Tuning a minibinder against a Lautropia DUF484 protein

The target is a DUF484 domain-containing protein from Lautropia, and the sequence used here may cover just one domain of it. Its binding site combines a leucine-rich helical face with a more acidic helix and the loops nearby.

Target sequence: MSFTSLPGGSPREADERRRVDALSADEVAAWLQRNPEFFESHHDMLSQLKLRHPHGGRAISLIERQVTVLRDANRMLEKRLADFLRIGRENDALSMKMQGLAHALLGERDPARLPGLLCAGLRRGFDVPFVVVRLWAEVNLPEASQGPVSASLQQWADRLEQPYCGPATQDEILGWFPERGQEVASMAAMALRAGNEIRSFGLLVIGSHDPNRFQAGMGTVVLEQLADMAGASLSRALPPKESA

Starting binder: MTATEQLEAEIALIQAAIAEVEGVIESGGFELFTERQQEMFIEILGYNRKYLAMQLVRLEKKQRRAALRAR

Here is the predicted structure of the unmutated complex.
Amino acid sequence: MSFTSLPGGSPREADERRRVDALSADEVAAWLQRNPEFFESHHDMLSQLKLRHPHGGRAISLIERQVTVLRDANRMLEKRLADFLRIGRENDALSMKMQGLAHALLGERDPARLPGLLCAGLRRGFDVPFVVVRLWAEVNLPEASQGPVSASLQQWADRLEQPYCGPATQDEILGWFPERGQEVASMAAMALRAGNEIRSFGLLVIGSHDPNRFQAGMGTVVLEQLADMAGASLSRALPPKESA
Amino acid sequence: MTATEQLEAEIALIQAAIAEVEGVIESGGFELFTERQQEMFIEILGYNRKYLAMQLVRLEKKQRRAALRAR
């Protein structure tokens, strides 16, 4: 005990006062951990405790501090919920656009119009500036077959298990776009297949000015649905198998 | 990991997220959220269920194509 004797107080009261003053924060914390019922019998003291703000200012009760923490957490939760809802609404809007395009393609009776209808619907409905389709099966469609496609690119398309997303780096694909695709910063490439076949009969490529629009490693669920819809629709323009 | 195994893992995460949101909605404290927050939870559940349905169809298709490639 480093206390000196205090005038005016009894020795025993001064000793108890010194002991209380000498309690460490760790000793108080340990005692409270062993005696959690303390706050049940001292409820009014808990609500009346005042805590200083870390940088000074107005003293606040422990309950006011807890309410502030809970309010801030609630605001963060609401912000995260709003972000999830925005994403969900965007995905739902994309699904509605896909359904509209599918409906239009199903209603078209002339297979020769299908490539143009698909490309126009994608440019308008999905806000993509660059859309091209190439078919390498034997077809008689004026807009879809614009010249030979290399065997290596056809093999690349056959190996696609999901749409490619990334930079527009293949010179052959870039040559399909106006001005050799110099404004195409990112693209998505989708193999076109009839039914469950592995062999592709064509390729659908969409591109954007925005390098982040079609990023490598992004989710491809909507693009896979587009590839399936386009493949099913454009397969109506393929010649039937001769075995029939 | 195969593309099918990656998709199965994604589906499991979506299922866990749906179960978590269902747990919040069914909890005894759900009424303590604001009416706006309660509506947000319900709407999120709806979107996640739609997305799960889409991913299940996609998984079935990938499994069929993987079987064809193995032949």

The binder has 71 residues, so every residue mentioned with a higher number belongs to the target. Its second helix runs along the target's L81, F84 and L85, crosses V221 and E224, and ends near I198. Each step alters the template, meaning the best design so far. All structures and binding outcomes described here come from computation, not experiment.

We begin with K62R, at a second-helix lysine that forms a salt bridge with the target's E224. The change is predicted to be neutral and is not kept. Arginine preserves the bridge and adds a hydrogen bond to Q162, which apparently contributes little.

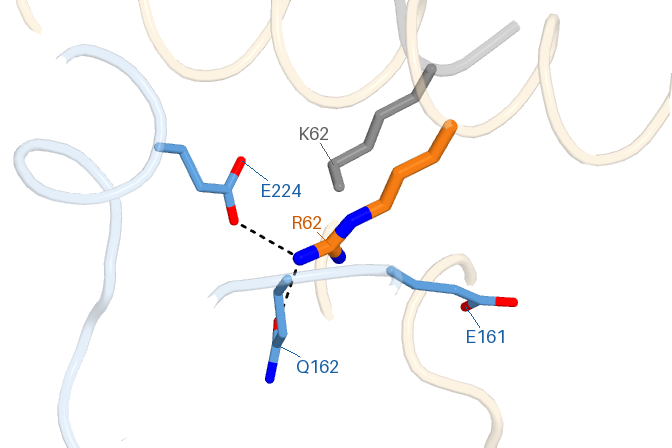
K62R beside E161, Q162 and E224, with the old side chain in gray, the new one in orange and target residues in blue. These views use one predicted model apiece and draw its polar contacts as dashes; the text follows the consensus of the predictions, so the two can differ.

Y47K replaces a tyrosine that lies against the target's L85, G88, R89 and D92. The calculation disfavors it. The variant cannot be placed reliably on the target, perhaps because a thin, charged chain covers this surface less well than a ring.

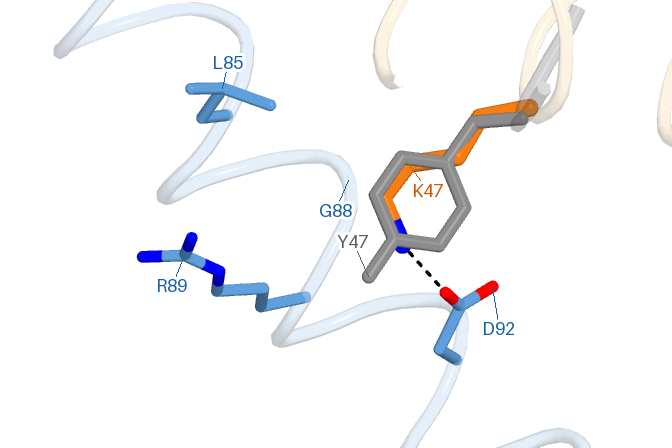
Y47K with target residues L85, G88, R89 and D92.

F41K puts lysine where a phenylalanine touches the target's L81. This is predicted to be deleterious. No dependable binding geometry emerges, and the likely cost is a charge introduced into a hydrophobic contact.

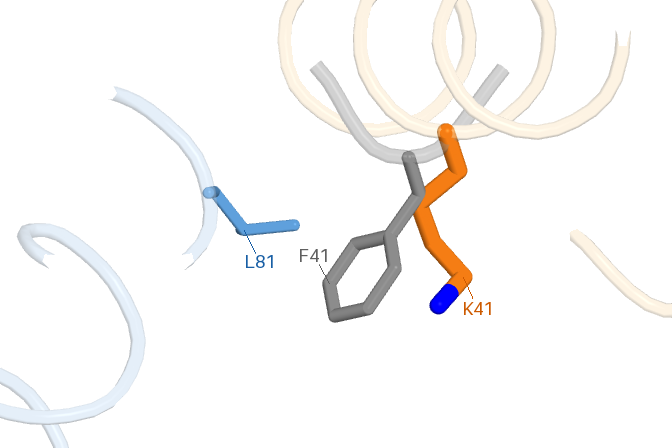
F41K next to the target's L81.

A70R alters an alanine near the binder's C-terminus that has no consistent contact with the target. The predicted effect is neutral, so the template stays. Arginine finds no partner either, and losing the contact between binder Y51 and V221 seems to matter little.

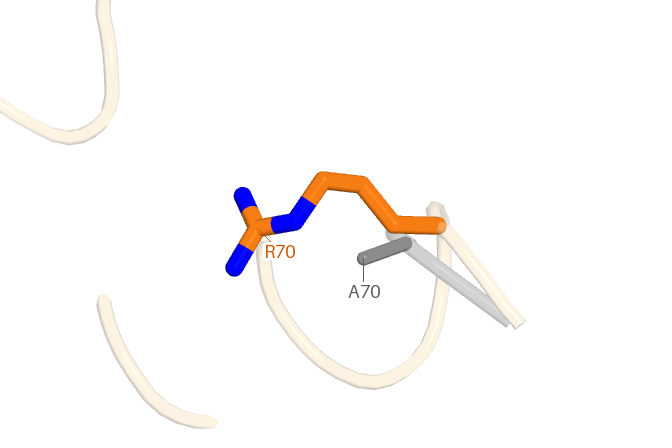
A70R, with no target residue near enough to draw.

The next step pairs E43S with K62A. E43 rests on the target's L85 and forms a salt bridge with R89, while K62 pairs with E224. The combination is disfavored by the calculation. Its bound arrangement is uncertain; removing two salt bridges is a plausible cause, but their shares cannot be separated.

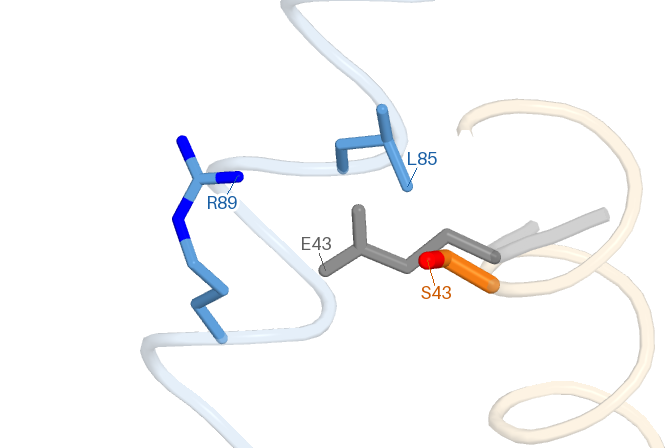
E43S with target residues L85 and R89.

R58Y swaps an arginine that leans on the target's V221 and forms a salt bridge with E224. The calculation strongly favors it, and it enters the template. Tyrosine lies across E224, Q225 and D228 and hydrogen-bonds to D228, suggesting that a broad side chain with a polar tip suits this acidic patch. Other contacts shift too: binder K62 gains a hydrogen bond to the backbone of E161, while binder R36 loses its bridge to E78.

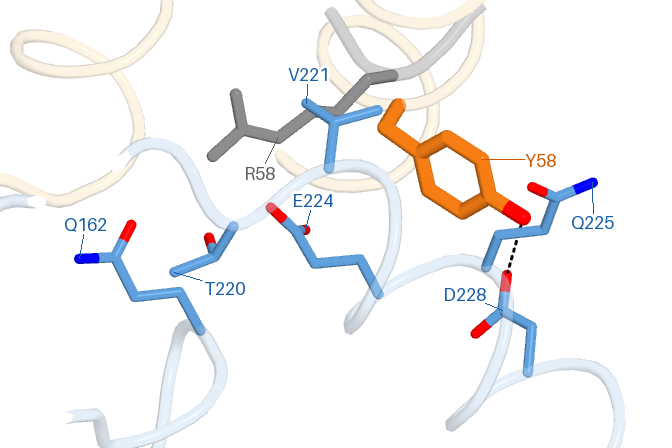
R58Y among target residues Q162, T220, V221, E224, Q225 and D228.

Y58S trades that ring, with its contacts to E224, Q225 and D228, for a small polar side chain. It is predicted to be deleterious. Serine hydrogen-bonds to E224 but appears too short to cover the patch or reach D228.

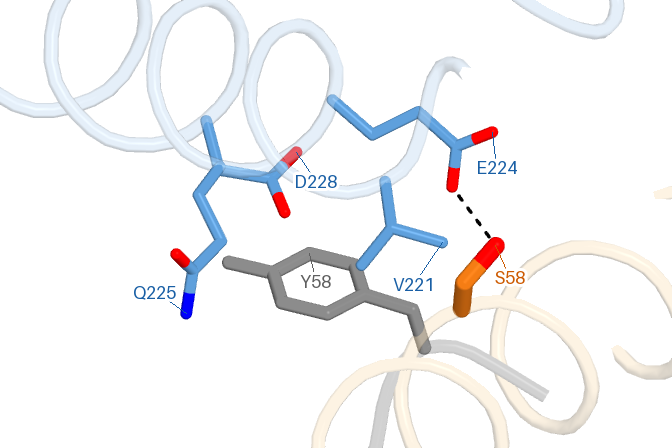
Y58S facing the target's V221, E224, Q225 and D228.

K62L and L68R are made together. K62 holds the target's E224 and the backbone of E161, and L68 sits against I198 in a target loop. The pair is strongly disfavored by the calculation. There is no trustworthy model of the complex, and either the lost polar bonds or the new charge beside I198 could be responsible.

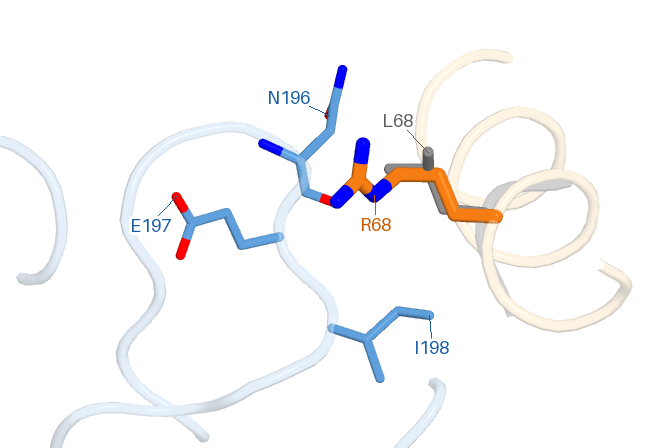
L68R near target residues N196, E197 and I198.

L68A on its own trims the leucine that touches I198. The prediction is strongly deleterious. The binder no longer has a well-defined placement, which suggests that this hydrophobic contact anchors the end of the helix.

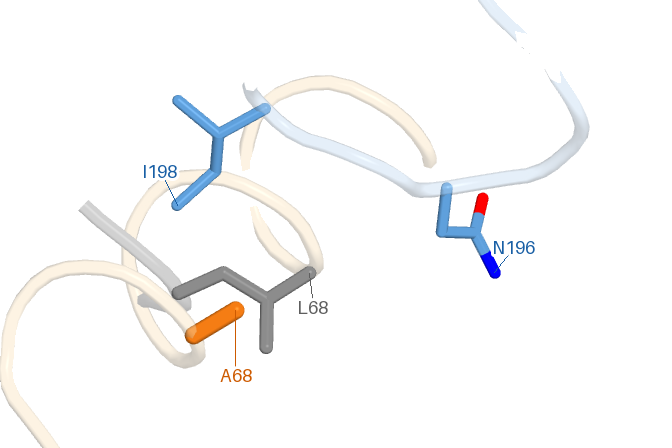
L68A with the target's N196 and I198.

Another step combines M54Q, at a methionine resting on the target's V221, with K62E, at the lysine bonded to E224 and E161. The calculation strongly disfavors the result and leaves its geometry unresolved. Glutamate may repel E224, and glutamine may be too polar for V221, but neither effect is isolated.

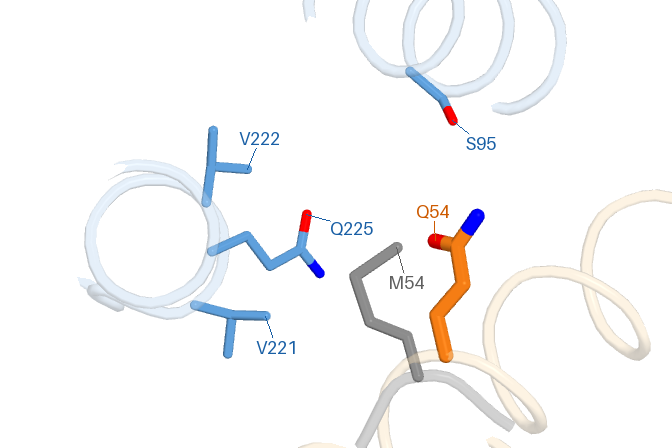
M54Q among target residues S95, V221, V222 and Q225.

M40I exchanges one hydrophobic residue for another, where methionine nestles against the target's L81, A82 and L85. It is predicted to be strongly deleterious. With no reliable structure to inspect, one guess is that isoleucine, shorter and branched near the backbone, cannot match methionine's flexible reach.

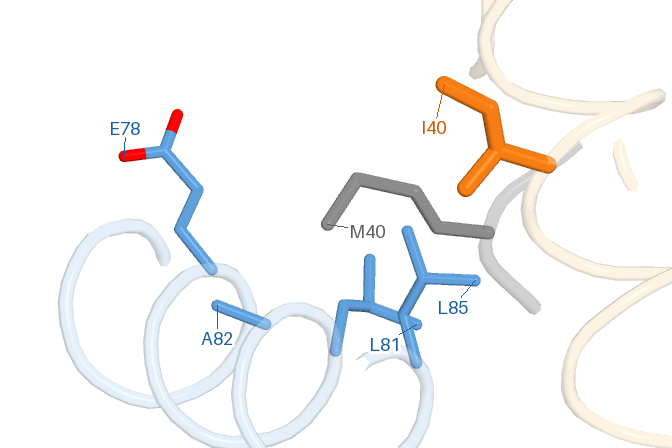
M40I with target residues E78, L81, A82 and L85.

A17F moves to the binder's first helix, at an alanine with no lasting target contact. The change is predicted to be beneficial and is carried forward. Phenylalanine reaches the target's F84, probably extending the hydrophobic patch that the second helix already uses. Binder Y51 and R64 also pick up contacts with N91 and N196, respectively.

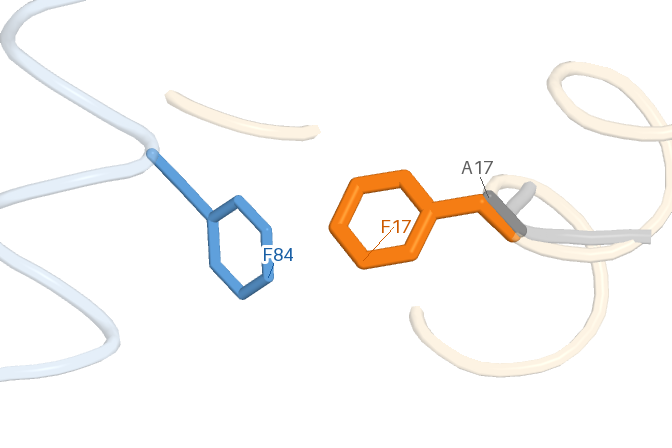
A17F beside the target's F84.

M54E places an acid where methionine now touches both V221 and Q225. The calculation strongly disfavors it. No convincing bound structure results, likely because burying a negative charge against valine, close to the acidic E224, is costly.

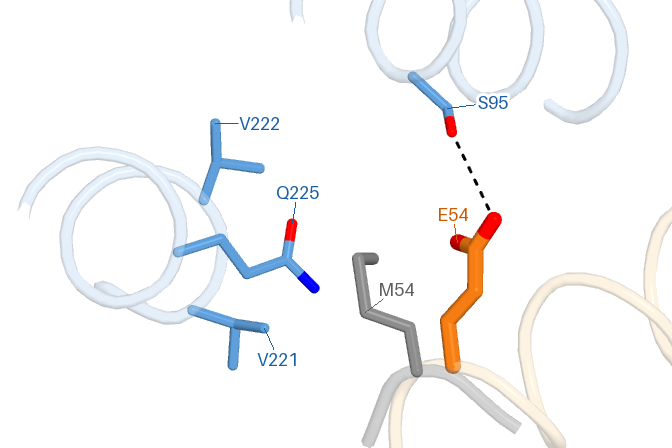
M54E with the target's S95, V221, V222 and Q225.

Y58Q replaces the tyrosine spanning the target's E224, Q225 and D228. It is predicted to be neutral, and tyrosine remains in the template. Glutamine contacts V221 and E224 and keeps the hydrogen bond to D228. Since arginine and serine both lack that bond, reaching D228 may matter more than having a ring.

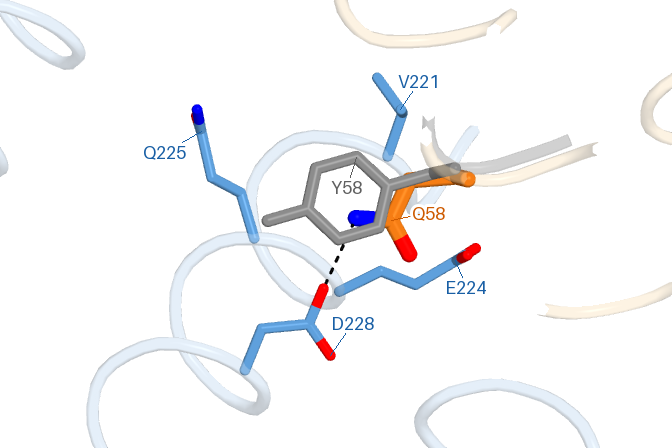
Y58Q facing target residues V221, E224, Q225 and D228.

E43P comes paired with R69D. E43 contacts the target's L85 and R89, while R69 hydrogen-bonds to the backbone of D158 and L160, touches R159 and I198, and sits near the like-charged R193. Together the changes are predicted to be strongly deleterious. The new contacts cannot be read with confidence. Proline may disrupt the helix, aspartate cannot donate arginine's hydrogen bonds, and either could explain the drop.

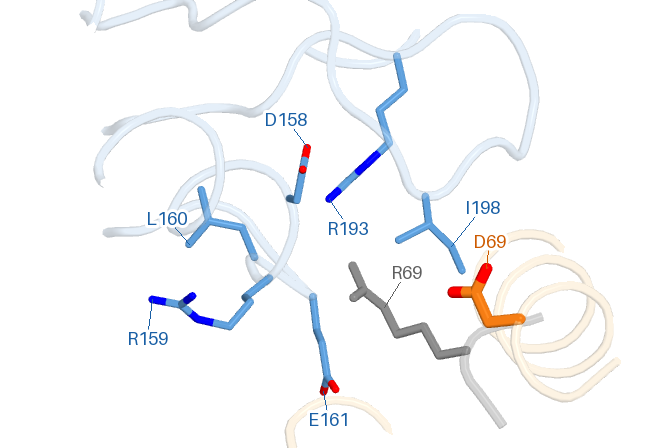
R69D, overlaid on the template's pose, with target residues D158, R159, L160, E161, R193 and I198.

M54L and K62R alter the methionine on V221 and Q225 and the lysine bonded to E224 and the E161 backbone. The calculation favors the pair, and both are kept. Leucine retains methionine's partners. Arginine keeps the E224 bridge, lies against that residue and hydrogen-bonds to T220 in place of E161. Binder L7 and Y58 also meet V221, so closer packing there may be the reason. K62R alone is neutral on the starting template, but M54L is never tested alone, so the credit stays with the pair.

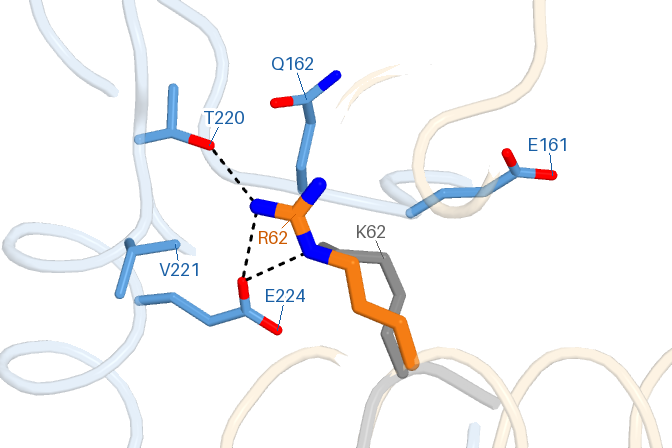
K62R among target residues E161, Q162, T220, V221 and E224.

The best design carries A17F, M54L, R58Y and K62R. The calculation strongly favors it over the start and models its interface with confidence.

Final binder: MTATEQLEAEIALIQAFIAEVEGVIESGGFELFTERQQEMFIEILGYNRKYLALQLVYLEKRQRRAALRAR

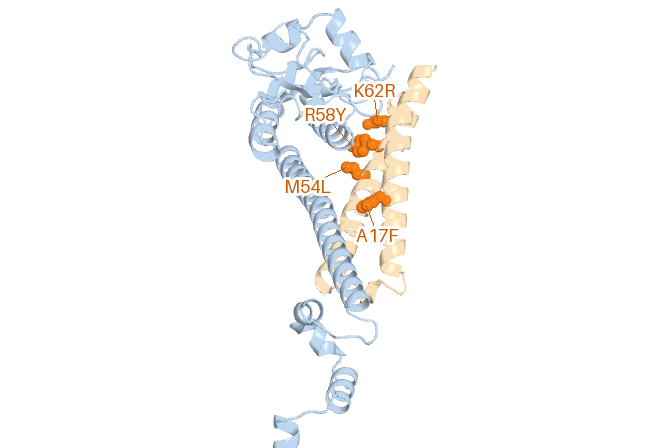
The final complex, with the target in pale blue, the binder in pale orange and side chains that differ from the start as orange spheres.

Against this target, the predictions favor a long helix that engages the whole site. On the face formed by the target's L81, F84 and L85, they favor large hydrophobic or aromatic binder residues: M40, F41 and Y47 around the untested I44, with F17 joining from the first helix. By the target's V221, position 54 does best with a nonpolar side chain, and position 58 with tyrosine or glutamine reaching D228. A positive residue at 62 complements E224, and leucine at 68 covers I198. Binder E43 and R69 look worth keeping, though both are changed only in pairs. The predictions argue against lysine at 41 or 47, isoleucine at 40, an acid at 54, and small side chains at 58 or 68.